# Substitutions in a minibinder against phenylacetic acid degradation protein

The target was phenylacetic acid degradation protein from Eubacteriales.

Target sequence: MYNDLKSAIEFFKNDKFAASTGVEILSVETGRAVCALEISQGHVNSDGFVQGGVIFTLADSAFAVAANLGTADDCCVVTTQSNINFLSPAASGRLVAEAVCVRDGHSVSVYKVTVSDETNNPIAFATFTGYKVKK

Starting binder sequence: SLDPVSPEEVARALREAKSASEAYEAARRYAERNPRAAHEALEAFLRENGPNFSRSGLILLRAMGSYIEQVYLS

Backbone model:
Amino acid sequence: MYNDLKSAIEFFKNDKFAASTGVEILSVETGRAVCALEISQGHVNSDGFVQGGVIFTLADSAFAVAANLGTADDCCVVTTQSNINFLSPAASGRLVAEAVCVRDGHSVSVYKVTVSDETNNPIAFATFTGYKVKK
Amino acid sequence: SLDPVSPEEVARALREAKSASEAYEAARRYAERNPRAAHEALEAFLRENGPNFSRSGLILLRAMGSYIEQVYLS
Repeated sequence: MYNDLKSAIEFFKNDKFAASTGVEILSVETGRAVCALEISQGHVNSDGFVQGGVIFTLADSAFAVAANLGTADDCCVVTTQSNINFLSPAASGRLVAEAVCVRDGHSVSVYKVTVSDETNNPIAFATFTGYKVKK
Repeated sequence: SLDPVSPEEVARALREAKSASEAYEAARRYAERNPRAAHEALEAFLRENGPNFSRSGLILLRAMGSYIEQVYLS
């Protein structure tokens, strides 16, 4: 699938939803990825806070980038479970998502993802379970 | 294509940054025009200011440094 940041960026250009949301891939390594998103008016709800779906899309992207590093071309990791807790509202600025592997097994991987703002206010905490499949 | 930029202009922009967001944006602004200068200036900024930043600010800035290195310098 991809083995480094440059090829990950090229591969995920085809994730039109994440790209249109504004997710940027900043780093990837074995068991870890960092993504970021600059908040815009298209992201906020009627109260001026970032929509939870935007925060989830950012977290999901960080998980997918990390979990698919080094997978064979005929394989991928699909999400089978996710849980997200929205810890504080966000309204402006830049969000940072860090995905970190908790366990990478034969068929299943588990990741945690933290989303925070630039001053380390916790915005969300998520878990993702990925299942390894052949395409 | 892109206007040239001196290493000194890049270094000044990073030294003048007052937050992780400003440092990120300054490094990103110059990343394509002079990636080596942007990478070096960001590393210097992190050495001088890193103890004063939050964990997420450090994650953001270190990730930008790695991005410049891997996308533009490798």

All structures and binding outcomes described here were predicted by computation, and none was measured.

## Step 1: R55M+Y67H

R55M+Y67H ranked far worse than the starting design, which remained the baseline, the best design so far. On binder helix 4, R55 had formed a salt bridge with target E98, and Y67 had rested against target L5, I9 and L26. Methionine lacks the charge and histidine offers less nonpolar surface, so either could have been responsible. The variant could not be placed reliably on the target.

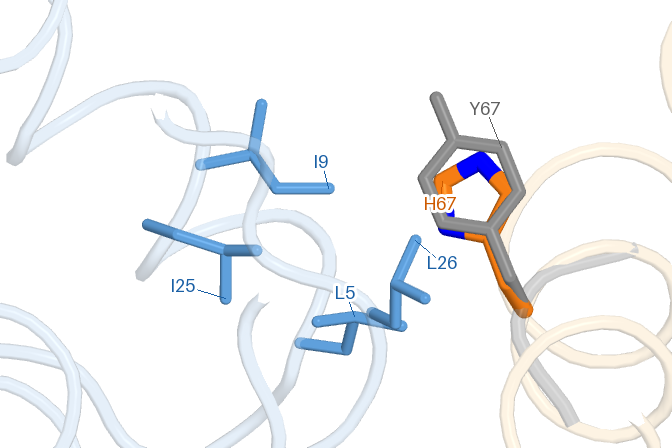
Y67H overlaid on the earlier design's pose, with the old side chain gray, the new one orange, and target L5, I9, I25 and L26 blue. Throughout, dashed lines are the polar contacts of just the one model drawn; the text goes by what most predictions agree on, which may be fewer bonds.

## Step 2: L60N

L60N made the design much less likely to bind, by the model. Leucine on helix 4 had lain against target R94 and V96. No dependable complex emerged, but the shorter, polar asparagine was probably a poor partner for valine and the hydrocarbon stem of arginine.

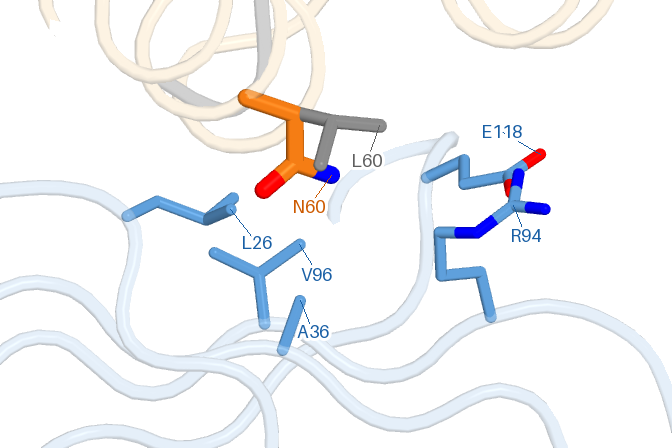
L60N overlaid on the earlier pose, near target L26, R94, V96 and E118.

## Step 3: S21N

S21N ranked better and entered the baseline. Serine on helix 2 had hydrogen-bonded to target R94 and E118. Asparagine kept the bond to R94 and still touched E118, though without the hydrogen bond. Its longer amide may have suited this charged patch, but the contacts alone did not explain the gain.

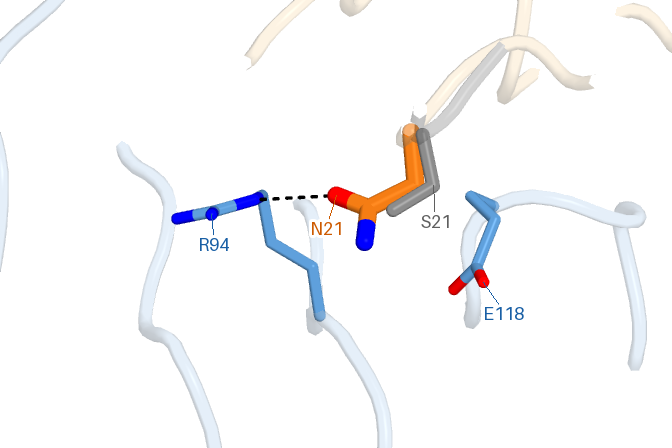
S21N beside target R94 and E118.

## Step 4: A63I

The predicted effect of A63I was strongly negative. Alanine on helix 4 had fitted against target L26 and V34, whereas the variant had no well-defined placement. Although isoleucine matches such nonpolar neighbours chemically, its branched side chain probably needed more room than the site allowed.

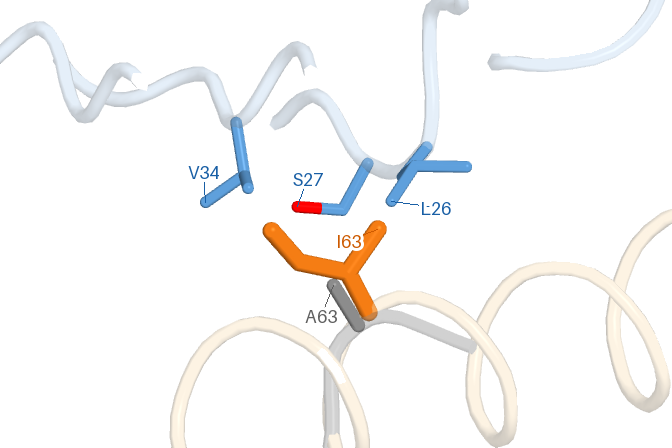
A63I overlaid on the earlier pose, facing target L26, S27 and V34.

## Step 5: N21Y+S56R

N21Y+S56R was far inferior by the score. Binder N21 had bonded to target R94, while S56 on helix 4 had hydrogen-bonded to the backbone of target D117 and N120. Both replacements were much larger and might have disrupted these close polar contacts, but the modelled complex was uncertain and their effects could not be separated.

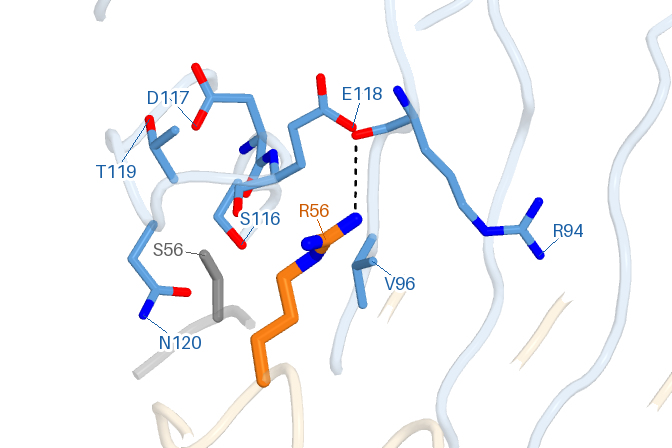
S56R near target R94, V96 and S116 through N120.

## Step 6: S54Y+Q70L

With S54Y+Q70L, the design ranked far worse. S54, in a binder loop, had hydrogen-bonded to the backbone of target E118 and touched T119 and N120. Q70 on helix 4 had contacted target L5. The new contacts could not be established, and this pair alone did not show which substitution mattered.

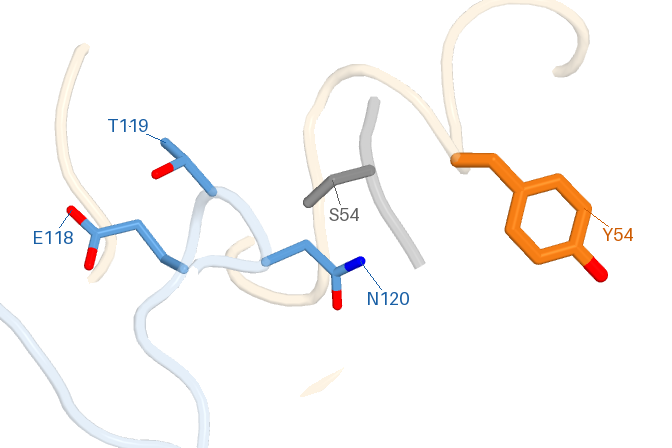
S54Y overlaid on the earlier pose, beside target E118, T119 and N120.

## Step 7: S54Y

S54Y alone was also much less likely to bind, by the model, so it was sufficient to do harm without Q70L. Again no trustworthy arrangement was found. Tyrosine retains a hydroxyl but carries it beyond a bulky ring, probably too far out to reproduce serine's bond to the target E118 backbone.

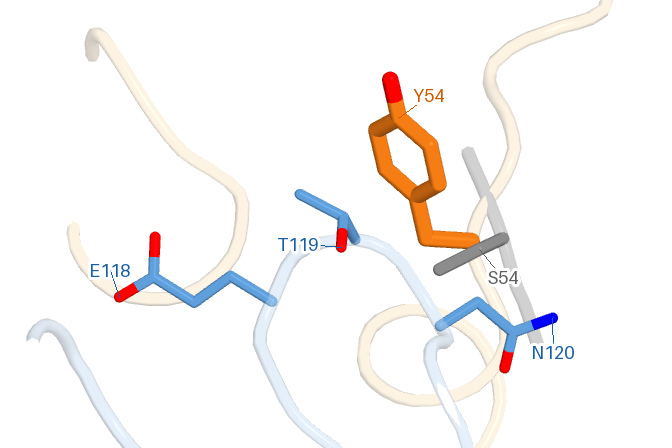
S54Y with target loop residues E118, T119 and N120.

## Step 8: N21S+S56M+Q70N

N21S+S56M+Q70N had a large negative predicted effect and left the binder's placement unresolved. N21S reversed the favorable change of step 3. S56M removed the hydroxyl that had bonded to the target backbone at D117 and N120, and Q70N shortened a side chain that had reached target L5. All three could have contributed.

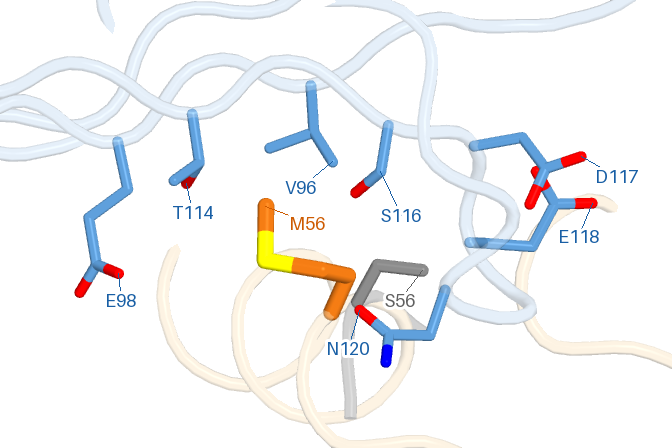
S56M near target V96, E98, S116, D117 and N120.

## Step 9: L60F

L60F ranked far worse than the baseline and gave no reliable complex. Phenylalanine preserved the nonpolar character of the leucine that had met target R94 and V96, but introduced a broad, rigid ring. Together with L60N, this suggested that the position needed a particular shape as well as hydrophobicity.

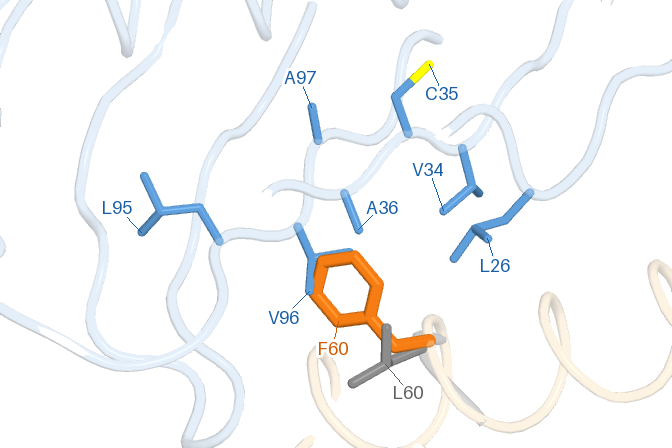
L60F overlaid on the earlier pose, among target L26, V34, A36 and V96.

## Step 10: S56M

By the score, S56M alone was far inferior, enough to account for the outcome of step 8. Methionine could not replace serine's hydrogen bonds to the backbone of target D117 and N120. Its own contacts were uncertain, but leaving those polar groups without a partner was a plausible cost.

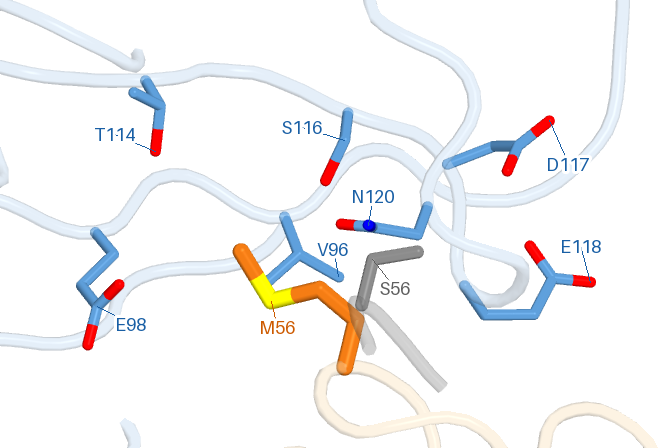
S56M beside target V96, S116, D117, E118 and N120.

## Step 11: Y24F+S56Q+G65L

Y24F+S56Q+G65L ranked about the same and was not carried forward. On helix 2, F24 kept tyrosine's contacts with target L26 and R94 but lost its hydrogen bond to target E24. Q56 exchanged serine's bonds for one to target S116 while still touching N120. Position 65 on helix 4 had no steady target contact before or after.

Elsewhere, binder N21 gained a hydrogen bond to target E118, binder S54 and G57 lost theirs to its backbone, and S54 lost contact with target T119. Gains and losses may have balanced. In this combination, position 56 tolerated a longer side chain, perhaps because glutamine was neutral and could still hydrogen-bond.

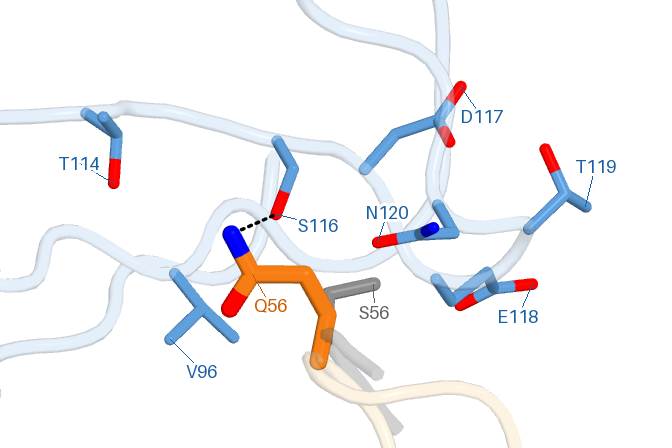
S56Q near target V96 and S116 through N120.

## Step 12: S66N

S66N was more likely to bind, by the model, and joined S21N in the baseline. Serine at this helix 4 position had made no lasting target contact. Asparagine hydrogen-bonded to the backbone of target L26 and lay against S27. Its extra reach probably let it engage a target strand that serine could not.

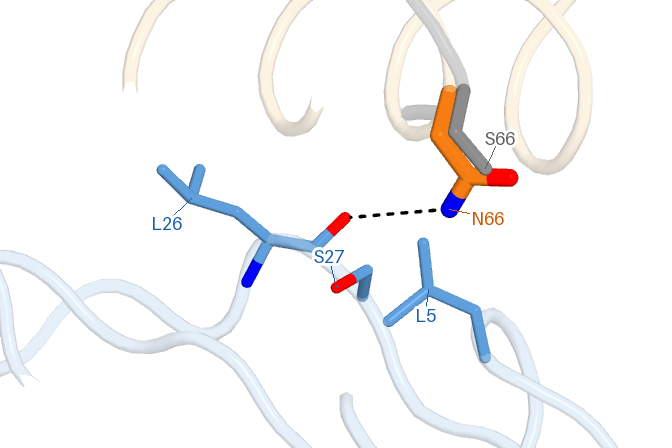
S66N with target L5, L26 and S27.

## Step 13: N21A+Y67I

The pair N21A+Y67I ranked far worse. Alanine removed the amide that had bonded to target R94, and isoleucine replaced the ring that had covered target L5, I9 and L26. No convincing placement remained. As in step 1, binder Y67 changed alongside another residue, so its individual importance stayed unproven.

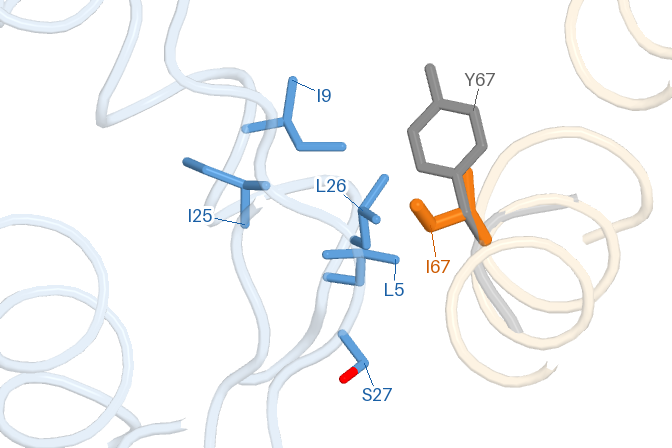
Y67I overlaid on the earlier pose, near target L5, I9 and L26.

## Step 14: E25D+L60I+A63L

For E25D+L60I+A63L, the predicted effect was strongly negative, and the complex was poorly defined. E25 on binder helix 2 had formed a salt bridge with target R94 while lying near the like-charged E38, and aspartate shortened its reach. L60I shifted the branch point of the side chain facing target R94 and V96. A63L added bulk against target L26 and V34. Crowding there would agree with step 4, although no single cause was isolated.

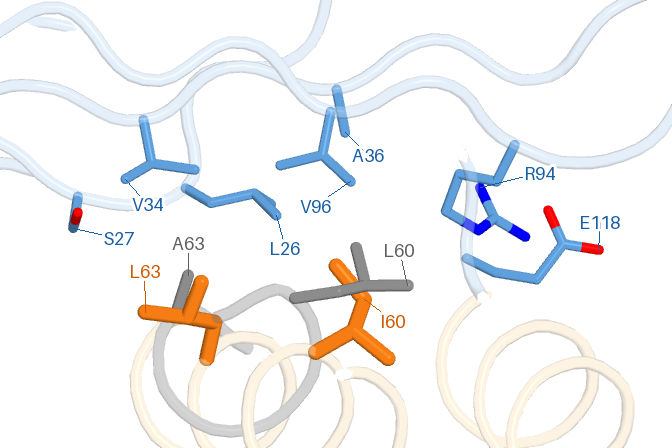
L60I+A63L among target L26, V34, R94 and V96.

## Step 15: E43R+A63G

E43R+A63G was superior by the score, and both substitutions entered the baseline. Position 43 on helix 3 made no steady target contact in either form. Where alanine had met target L26 and V34, glycine only grazed L26. Binder N21 gained a backbone hydrogen bond to target E118, while binder V71 lost contact with target L5.

Glycine usually costs helix stability, but removing the methyl group may have let the binder settle differently. An indirect contribution from the charge reversal at 43 was also possible.

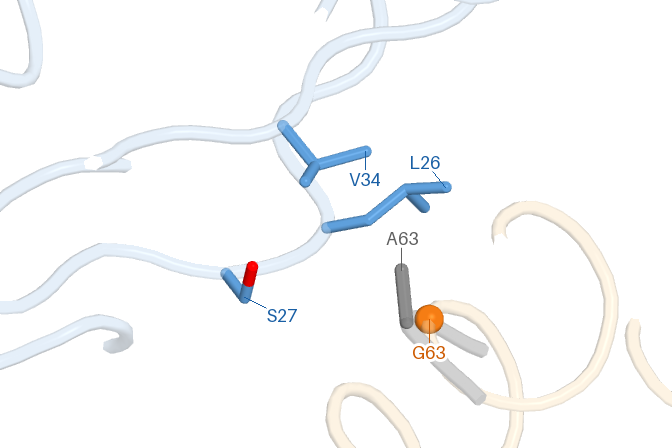
A63G facing target L26, S27 and V34.

## Step 16: Q70E+S74N

Q70E+S74N ranked worse and was set aside. Binder E70 touched target L5 as glutamine had, and position 74, at the binder's end, had no steady contact with either side chain. A charge beside nonpolar leucine may have been unfavorable, but the unchanged contacts gave no clear explanation.

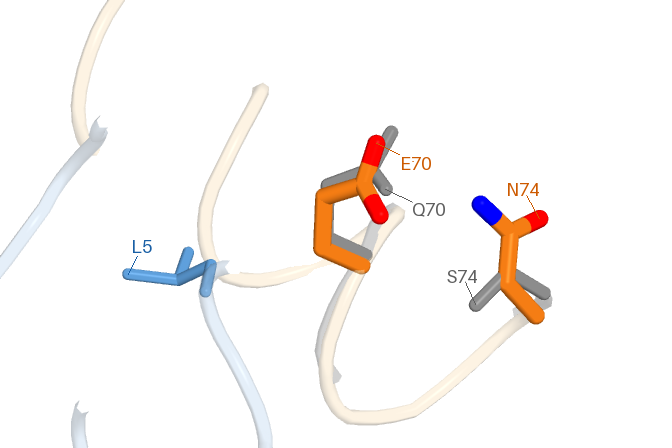
Q70E+S74N shown with target L5.

## Step 17: P4D+R28K+P51E

The predicted effect of P4D+R28K+P51E was positive, and all three were kept. On helix 2, K28 retained arginine's salt bridge to target E24, with less packing, and no longer sat close to the positive target R94. Binder positions 4, in a loop, and 51, on helix 3, had no steady target contacts before or after.

Binder S19 gained a hydrogen bond to target E118, binder S56 gained one to the target D117 backbone, and binder N21 came to rest against R94. Reduced repulsion was a plausible explanation, but R28K was never tested alone.

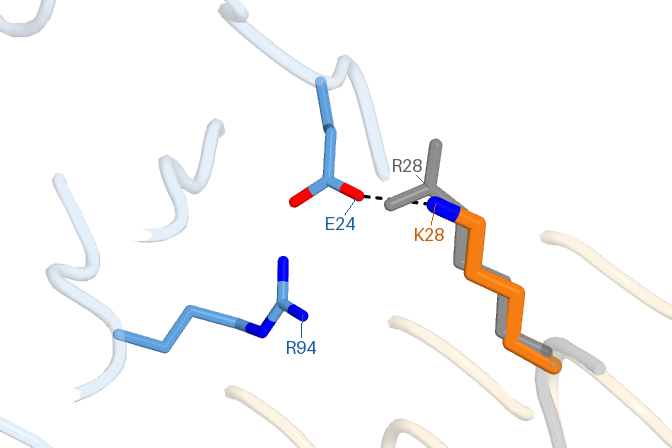
R28K beside target E24 and R94.

## The design with P4D+S21N+R28K+E43R+P51E+A63G+S66N

The baseline after step 17 was the best design overall. It ranked far better than the start, and its interface was predicted with confidence.

Final binder sequence: SLDDVSPEEVARALREAKSANEAYEAAKRYAERNPRAAHEALRAFLRENGENFSRSGLILLRGMGNYIEQVYLS

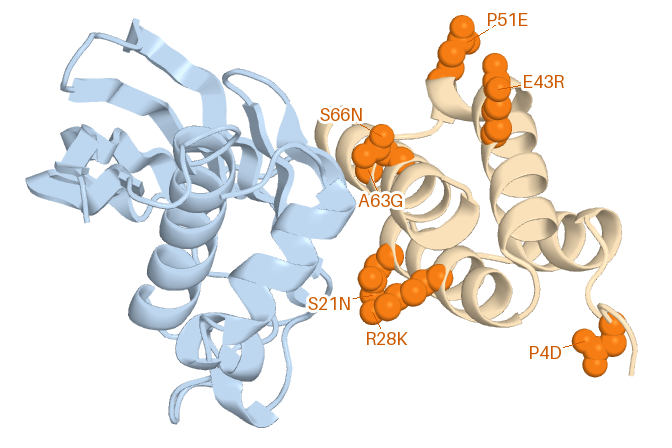
The whole final complex, with the target pale blue, the binder pale orange, and side chains that differ from the start as orange spheres.

## What this target wants from a binder

The predictions favored a closely fitted helix 4 against the target's strands. Binder I59 met target V34, and L60 met target R94, V96 and E118. Leucine was preferred at 60 over both a polar amide and an aromatic ring. Position 63 favored a small residue, alanine or, alongside E43R, glycine. Asparagine at 66 added a bond to the target L26 backbone, while binder Y67, Q70 and V71 together covered target L5 and I9 in the final complex.

Around the target loop from D117 to N120, the predictions favored neutral hydrogen-bonding residues: serine at binder 54 and 56, and asparagine at 21, which also bonded to target R94. Binder S19 and the backbone of A20 and G57 added bonds to target E118. Nearby, binder Y24 and K28 engaged target E24, binder E25 paired with target R94, and binder R55 paired with target E98, although none of these pairings was tested in isolation.

The clearest changes to avoid were asparagine or phenylalanine at binder 60, isoleucine at 63, tyrosine at 54 and methionine at 56. Each alone made predicted binding much less likely, suggesting that this surface rewarded close fit and satisfied hydrogen bonds more than added hydrophobic bulk.